A lone phenylalanine on a β-strand, in company with two tyrosines, was the most distinctive residue of this site on the autoproteolytic subunit of translesion error-prone DNA polymerase V from Aeromonadales. The site also took in strands rich in valine and isoleucine, and loops carrying serines and charged residues.

Target sequence: MTDKLTPLGIASPEHKRIELPLATESVQAGFPAPNGGYIDGNLDVNEFLVTSPSSTYIYKVSGDSMKDAGIMHGDYVLVDSSREVRNNDIVVASVDDEFTIKKIVFGKENQLVPCNEEYSSIEINENSRVVIIGPVISVVRKYH

The starting design, an 85-residue helical minibinder: SEEERRRLVRELEEAVERYAREAERFHRTGERTEELKEAYRRVARLLYDLAKFGPLSPEAQEIVFQFNVVAYAVSIRRDEVERLR

Modelled complex:
Amino acid sequence: MTDKLTPLGIASPEHKRIELPLATESVQAGFPAPNGGYIDGNLDVNEFLVTSPSSTYIYKVSGDSMKDAGIMHGDYVLVDSSREVRNNDIVVASVDDEFTIKKIVFGKENQLVPCNEEYSSIEINENSRVVIIGPVISVVRKYH
Amino acid sequence: SEEERRRLVRELEEAVERYAREAERFHRTGERTEELKEAYRRVARLLYDLAKFGPLSPEAQEIVFQFNVVAYAVSIRRDEVERLR
């Protein structure tokens, strides 16, 4: 199976704020809330997953080169291009004008390393035509 | 040197502008030309060279953001063209 990322869109900077109840037992140590019982605050999923919408890209994962990192075929990944890349981050990169997902490992020459022993690493050097888009900040898996 | 770093940032800006122009042609025609591929390679090489000077300056980061927007659109167009073949 070819390791491929399908771009789906950029995170919208404008969205309907849909606050969902956030339940936590640690918040229940005090007095119960009259409405919603044990609910302490609300969570907007967009704000939870996305900190910089205009720089956050969404890709659908095809293939299994990252299975040992828990990223599976059919998953969605969110990439924040405004965030600094750190050693061992999972990143999306453009390699020869095609998007791929790999772990970046720093060294004399940086490496793009699959999290699957059946795939080969890519050295980032002057001839490799690699552009790092940014780190993966979230993985979303839908079952329905 | 700082002089070389600033020169590379100017070249990066020019390279991203060229990539955007070639990407626009690809969007219109569906033809993935050698000019588009060469423009991409130029950007990638300049970013590799710039990495030797440490983290990108805010100016360079903004240029890379522009590249990312264009590259993302190119990828969408290429998937579209492949489906229509």

Every structure and outcome described here was a computational prediction, and none came from an assay. Each mutant was made from the best design so far, the incumbent, and compared with it. Mutations always refer to binder residues.

Y72N replaced a tyrosine on binder helix 3 with a small amide. The starting design had no reliable docked pose, so none of its residues had assignable partners. The predicted verdict was an impaired binder. The mutant lacked a reliable pose too, leaving the loss unexplained.

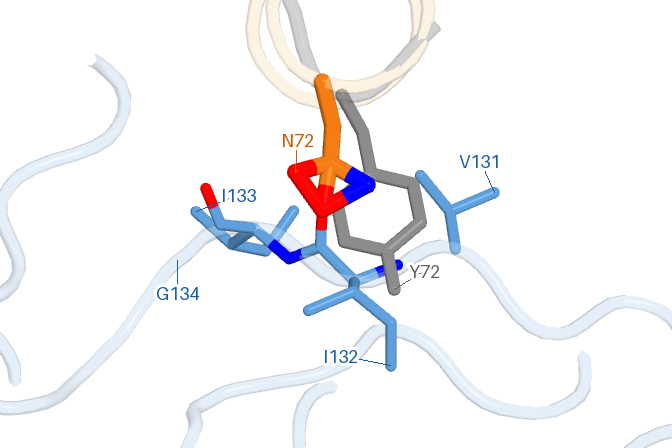
Y72N near target V131, I132 and I133, with the old binder laid onto the new pose, the old side chain gray, the new one orange and target residues blue. Throughout, dashed lines are the polar contacts of just the one model drawn; the text goes by what most predictions agree on, which may be fewer bonds.

V64F put an aromatic ring in place of a valine on helix 3. Given this mutation, the model expected diminished binding. The binder's placement remained uncertain, so no contact could be blamed.

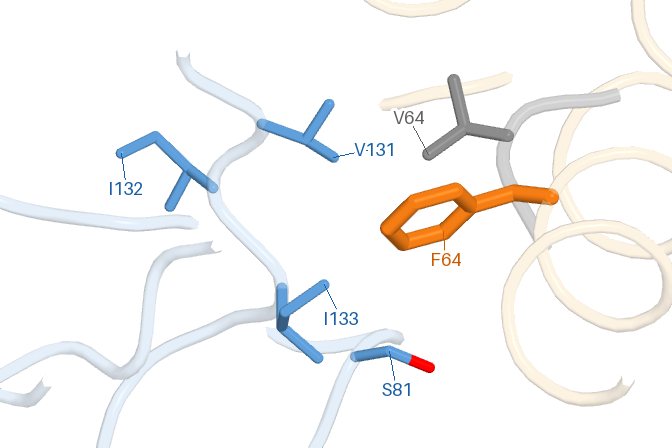
V64F beside target S81, V131, I132 and I133.

R45K exchanged one positive side chain for another on helix 2. In summary, it was a predicted setback. The charge was preserved, and no trustworthy pose emerged to suggest a reason.

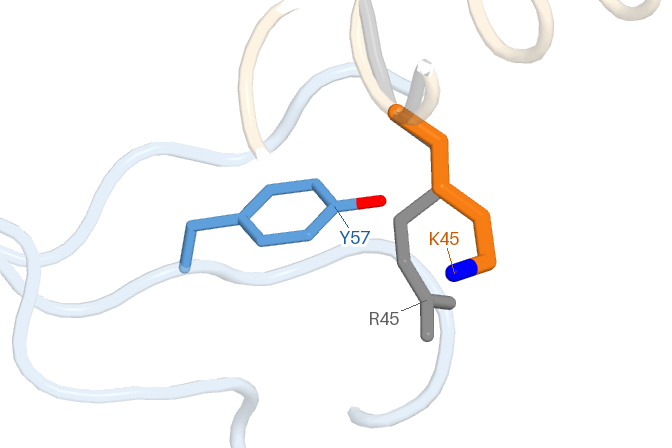
R45K near target Y57, with the old binder superposed on the new pose.

Y19L+R45V substituted aliphatic residues for a tyrosine on helix 1 and the same arginine. Relative to the incumbent, the pair made the modelled interaction weaker. Docking was again too uncertain to interpret, and the starting design stayed in place.

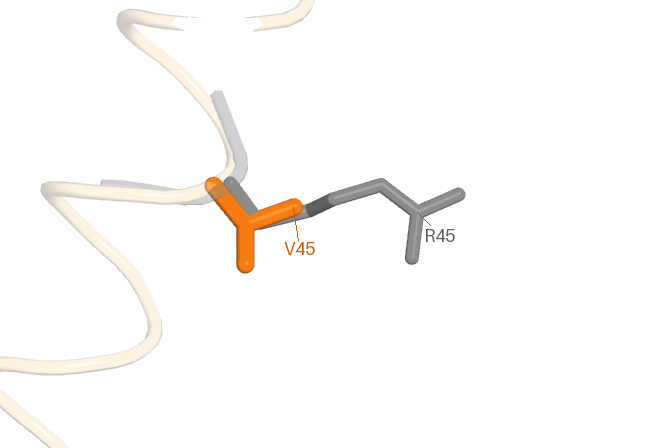
R45V, with the old binder laid onto the new pose and no target residue near enough to draw.

F65E+N68I changed a phenylalanine to an acid and an asparagine to a branched hydrophobe, about a turn apart on helix 3. The computed effect was strongly favorable, and this mutant became the incumbent. A well-defined pose appeared, with binder E65 hydrogen-bonded to target S81 and binder I68 resting against target Y57, S81 and I133. The pair probably matched the helix to the surface, polar against serine and nonpolar against the strands, though neither mutation was tested alone.

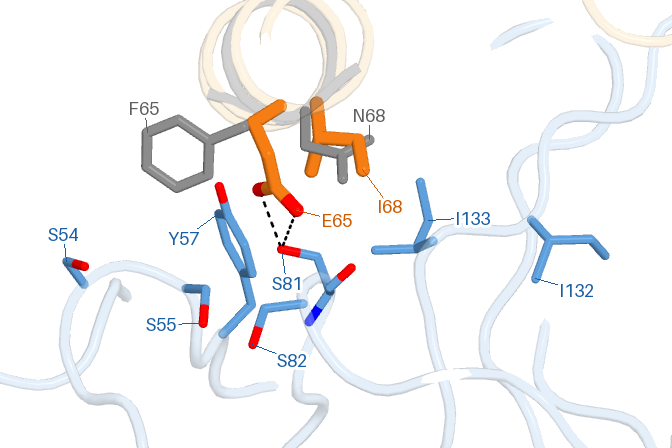
F65E+N68I among target S55, Y57, S81 and I133.

Y48K+D79H altered helices 2 and 3. Binder Y48 had hydrogen-bonded to target E109 and lain against I124, N125 and E126, while binder D79 had formed a salt bridge with target K4. The predicted verdict was a severely impaired binder. The lysine reached only target N125, bonding to its backbone, and the histidine touched target T6 and P7. Binder Y19 also lost its hydrogen bond to target D97. Reduced aromatic packing, the broken charge pair or both could have been responsible.

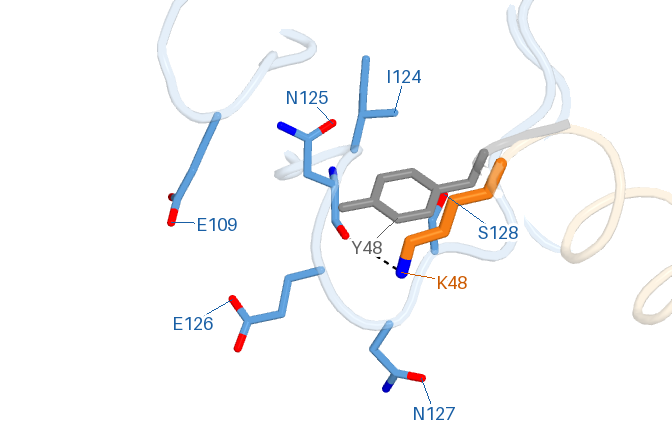
Y48K with target E109, I124, N125 and E126.

E65F+I68Q replaced the glutamate that bonded to target S81 and the isoleucine that met target Y57, S81 and I133. Given these mutations, the model expected greatly diminished binding. The pose was no longer dependable. The mutant recreated the starting pattern, aromatic at 65 and amide at 68, which supported the idea that polarity had to run the other way.

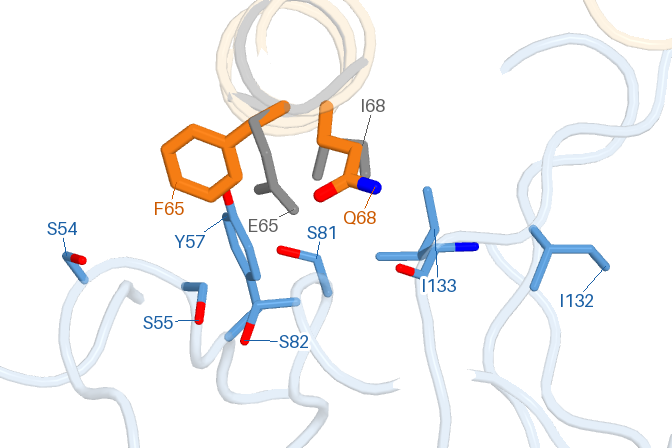
E65F+I68Q laid onto the earlier pose, near target Y57, S81 and I133.

A44L+R78H enlarged a helix 2 alanine that touched target R129 and replaced a helix 3 arginine that engaged both the backbone and the carboxylate of target D97. In summary, this was a large predicted setback. The binder could no longer be placed with confidence. Leucine may have crowded the interface, or the shorter, mostly neutral histidine may have failed to hold the acidic loop.

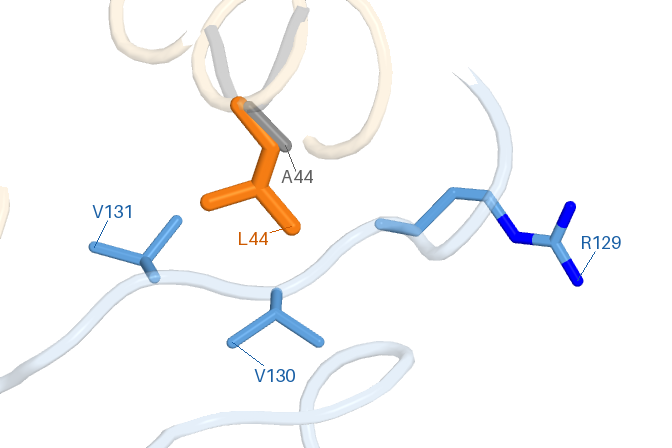
A44L superposed on the earlier pose, beside target R129, V130 and V131.

V64F was next made on the incumbent carrying F65E+N68I, where the valine had no persistent target contact. Relative to that incumbent, it made the predicted interaction stronger, and it was carried forward. The ring settled on target V131 and I133, and binder E65 gained a hydrogen bond to target Y57. Phenylalanine apparently reached a hydrophobic patch that valine was too short to cover. Since the same mutation had hurt the starting design, its benefit probably depended on helix 3 already being seated.

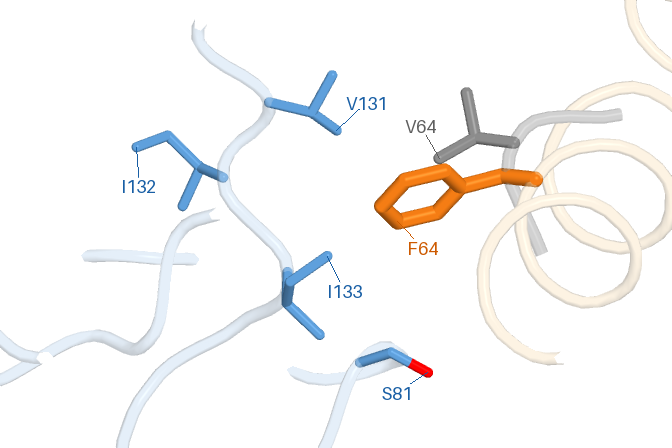
V64F with target S81, V131, I132 and I133.

Y72N+D79S shrank two side chains on helix 3. Binder Y72 had touched target P7, L8, G9, Y57, Y59 and F99 and bonded to the backbone of L8, G9 and I58, while binder D79 had paired with target K4. The computed effect was favorable, and the mutant became the incumbent. Asparagine stayed against target P7, Y59 and F99 and hydrogen-bonded to Y59, while serine held target K4 through a hydrogen bond. A compact polar residue may have suited the edge of this aromatic cluster once the binder was docked. However, Y72N alone had hurt the starting design, and the credit here could not be divided.

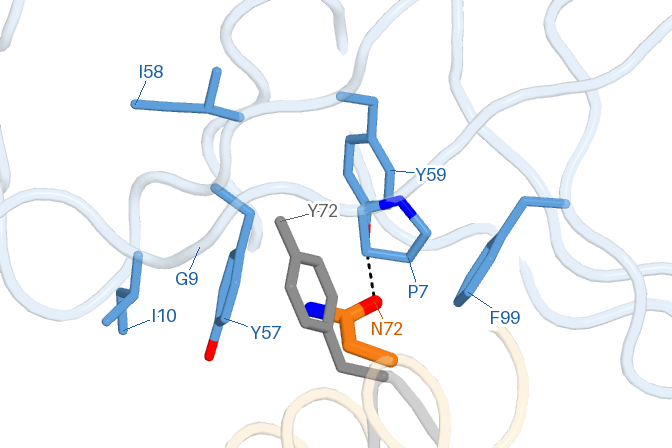
Y72N among target P7, G9, Y57, Y59 and F99.

E65W+N72V removed the glutamate that touched target S55 and bonded to Y57 and S81, along with the asparagine that bonded to target Y59. The predicted verdict was a badly impaired binder. Tryptophan kept a hydrogen bond to target S81, and valine lay against target P7, Y57 and F99. Neither bonded to a tyrosine, which suggested that nonpolar contact was a poor substitute at one or both positions.

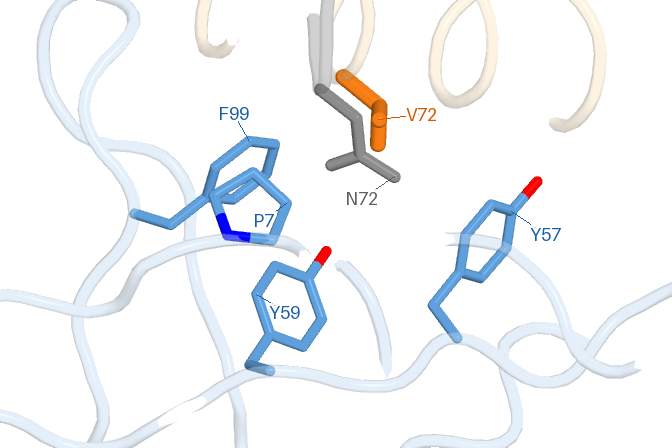
N72V with target P7, Y57, Y59 and F99.

Y40I+E65D shortened that glutamate and replaced a tyrosine on helix 2. Binder Y40 had hydrogen-bonded to the side chain of target S94 and the backbone of S94, D96, D97 and R129, and had also touched V131. Given this pair, the model expected sharply diminished binding. No convincing pose survived. An isoleucine side chain cannot form hydrogen bonds, a plausible cause, but aspartate may also have fallen short of the glutamate's partners.

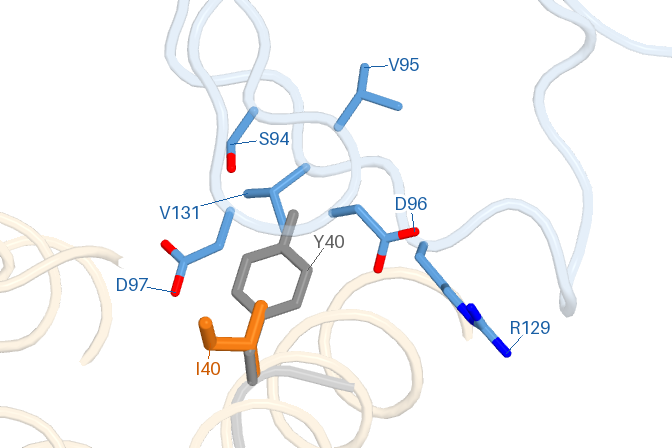
Y40I laid onto the earlier pose, near target S94, D96, D97 and R129.

A44Q+I76W added bulk at the alanine beside target R129 and at a helix 3 isoleucine that only grazed target P7. In summary, it was a major computed setback. Glutamine bonded to the backbone of target S128 and touched R129 and V131, while tryptophan met target T6. Meanwhile binder Y19, Y40 and R45 lost their packing against target D97, S94 and E126, respectively. The larger side chains may have pushed these other residues out of position.

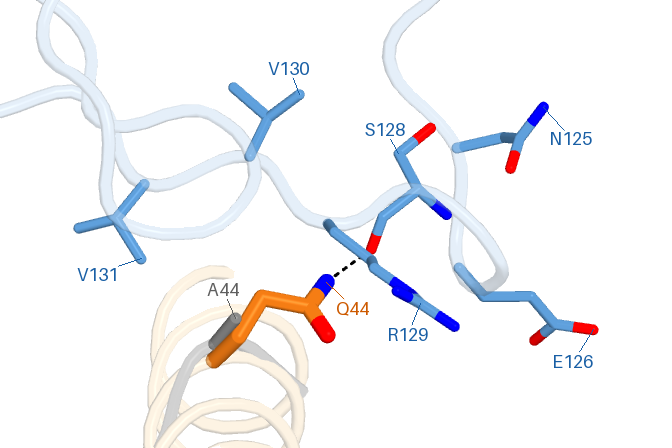
A44Q beside target E126, S128, R129 and V131.

F64P put proline where the phenylalanine had covered target V131 and I133. Relative to the incumbent, it made the predicted interaction far weaker. The pose became unreliable. Proline removed the ring and lacks the backbone NH that a helix uses, so it probably distorted helix 3 as well.

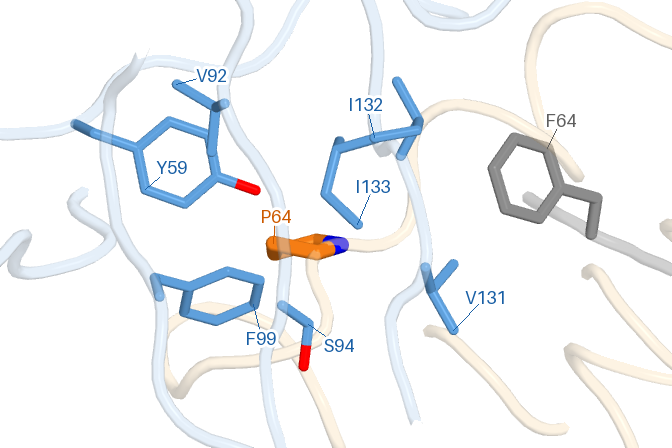
F64P superposed on the earlier pose, with target F99, V131, I132 and I133.

Y40R+E65L replaced the tyrosine bonded around target S94, D96, D97 and R129, and the glutamate bonded to target Y57 and S81. The modelled effect was strongly unfavorable. Arginine retained hydrogen bonds to target S94 and R129 and formed a salt bridge with D97, but missed the backbone of D96 and D97. Leucine touched target S55 and Y57 without bonding. The new charge pair apparently could not make up for the lost hydrogen bonds.

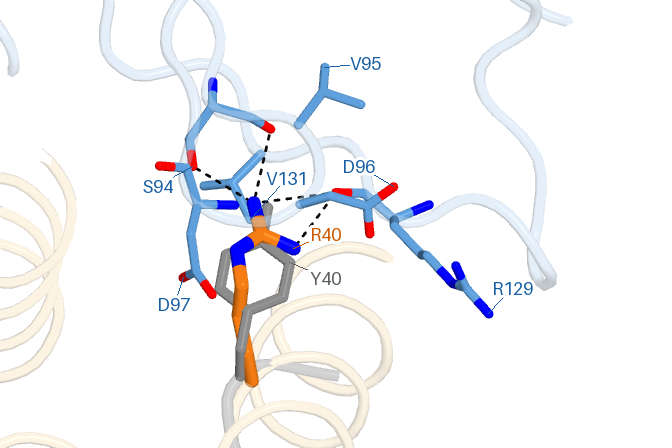
Y40R among target S94, D96, D97 and R129.

Q61R+R78K changed opposite ends of helix 3. Binder Q61 had bonded to the backbone of target S81 and touched S82, while binder R78 had bonded to the backbone of target D97 and formed a salt bridge with E98. The predicted verdict was a roughly equivalent binder, and the incumbent was kept. Lysine reproduced those polar interactions at 78, and the arginine at 61 still touched target S82. Both positions seemed to tolerate another long polar side chain.

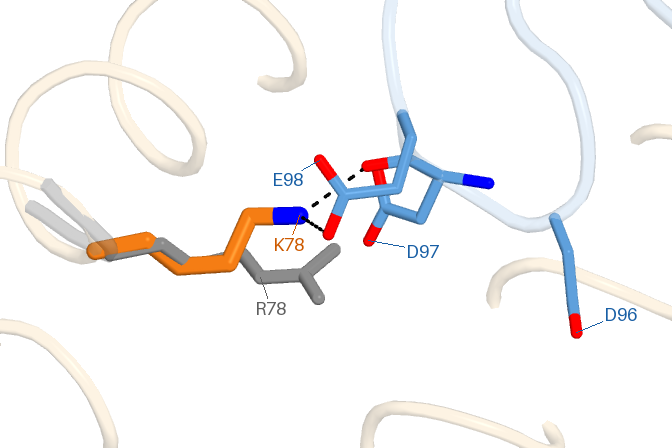
R78K beside target D96, D97 and E98.

A71I enlarged a helix 3 alanine that had only brushed target D97 and F99. Given this mutation, the model expected essentially unaltered binding, and it was not retained. Isoleucine packed against target F99, and binder R41 gained a salt bridge with target D96, but binder R78 lost its own with target E98. The gains and losses may have cancelled.

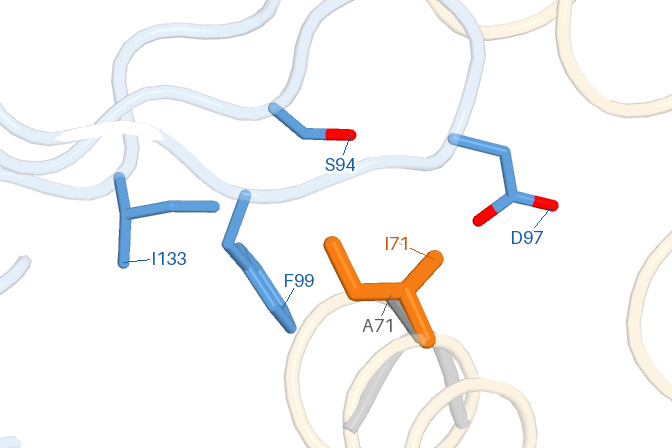
A71I with target S94, D97, F99 and I133.

I68L+N72L placed leucines where isoleucine had met target Y57 and I133 and where asparagine had met target P7, Y59 and F99. In summary, this was a large predicted setback. Binder L68 kept the same partners, whereas binder L72 touched only target P7 and G9, and binder F64 lost target I133. Withdrawal from the aromatic cluster at position 72 was a likely cause, although the altered shape at 68 could have contributed.

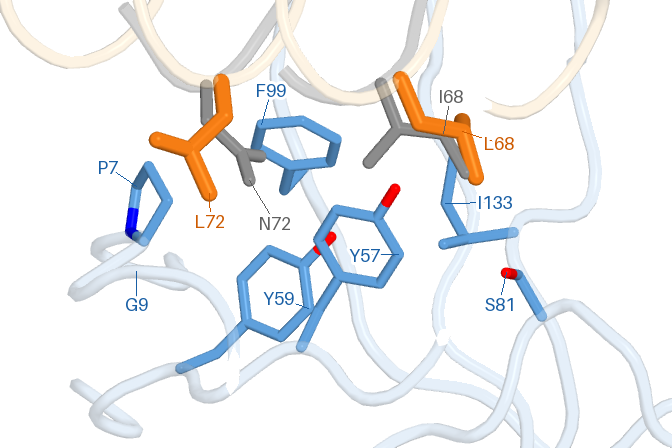
I68L+N72L among target P7, G9, Y57, Y59, F99 and I133.

R41W+I68W replaced a helix 2 arginine that lay against the like-charged target R129, and the isoleucine on target Y57 and I133. Relative to the incumbent, the pair made the modelled interaction much weaker. Binder W41 still touched target R129, and binder W68 extended to target Y59 and F99, yet binder Y19, Q61 and F64 each lost packing. Excess bulk may have shifted the binder enough to outweigh any relief from charge repulsion.

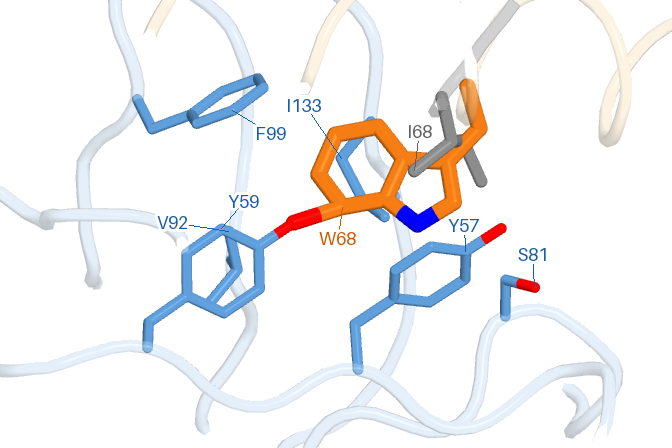
I68W among target Y57, Y59, F99 and I133.

The best design overall carried V64F+F65E+N68I+Y72N+D79S, all on helix 3. It was predicted to bind far better than the start and had a confidently modelled interface.

Its sequence: SEEERRRLVRELEEAVERYAREAERFHRTGERTEELKEAYRRVARLLYDLAKFGPLSPEAQEIFEQFIVVANAVSIRRSEVERLR

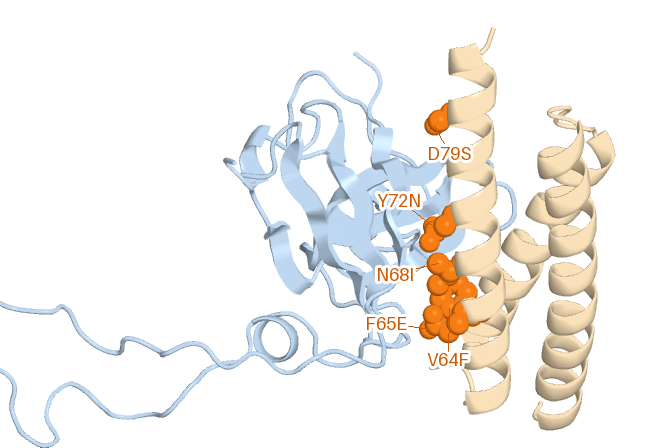
The whole final complex, with the target pale blue, the binder pale orange and side chains that differ from the start as orange spheres.

The predictions favored a binder that laid hydrophobic side chains on the target's strands and surrounded them with hydrogen bonds. At the centre, they preferred phenylalanine at binder position 64, over target V131 and I133, and isoleucine at 68, against target Y57 and I133. Beside these they favored glutamate at 65 for target Y57 and S81, and asparagine at 72 for target Y59. Binder position 78 accepted arginine or lysine facing target D97 and E98, and serine at 79 sufficed for target K4. On helix 2, the favored set was tyrosine at 40 for the backbone around target S94 and D97, alanine at 44 against target R129, and tyrosine at 48 along target I124 to E126. Binder positions 61 and 71 showed some latitude.

The predictions disfavored proline at binder position 64, added bulk at 44, an amide or tryptophan at 68, hydrophobic replacements at 65 and 72, and removal of the tyrosines at 40 and 48. Most of these preferences rested on paired mutations and were therefore provisional. Across the series, predicted binding tended to suffer when a larger side chain gained contacts at the expense of those already in place.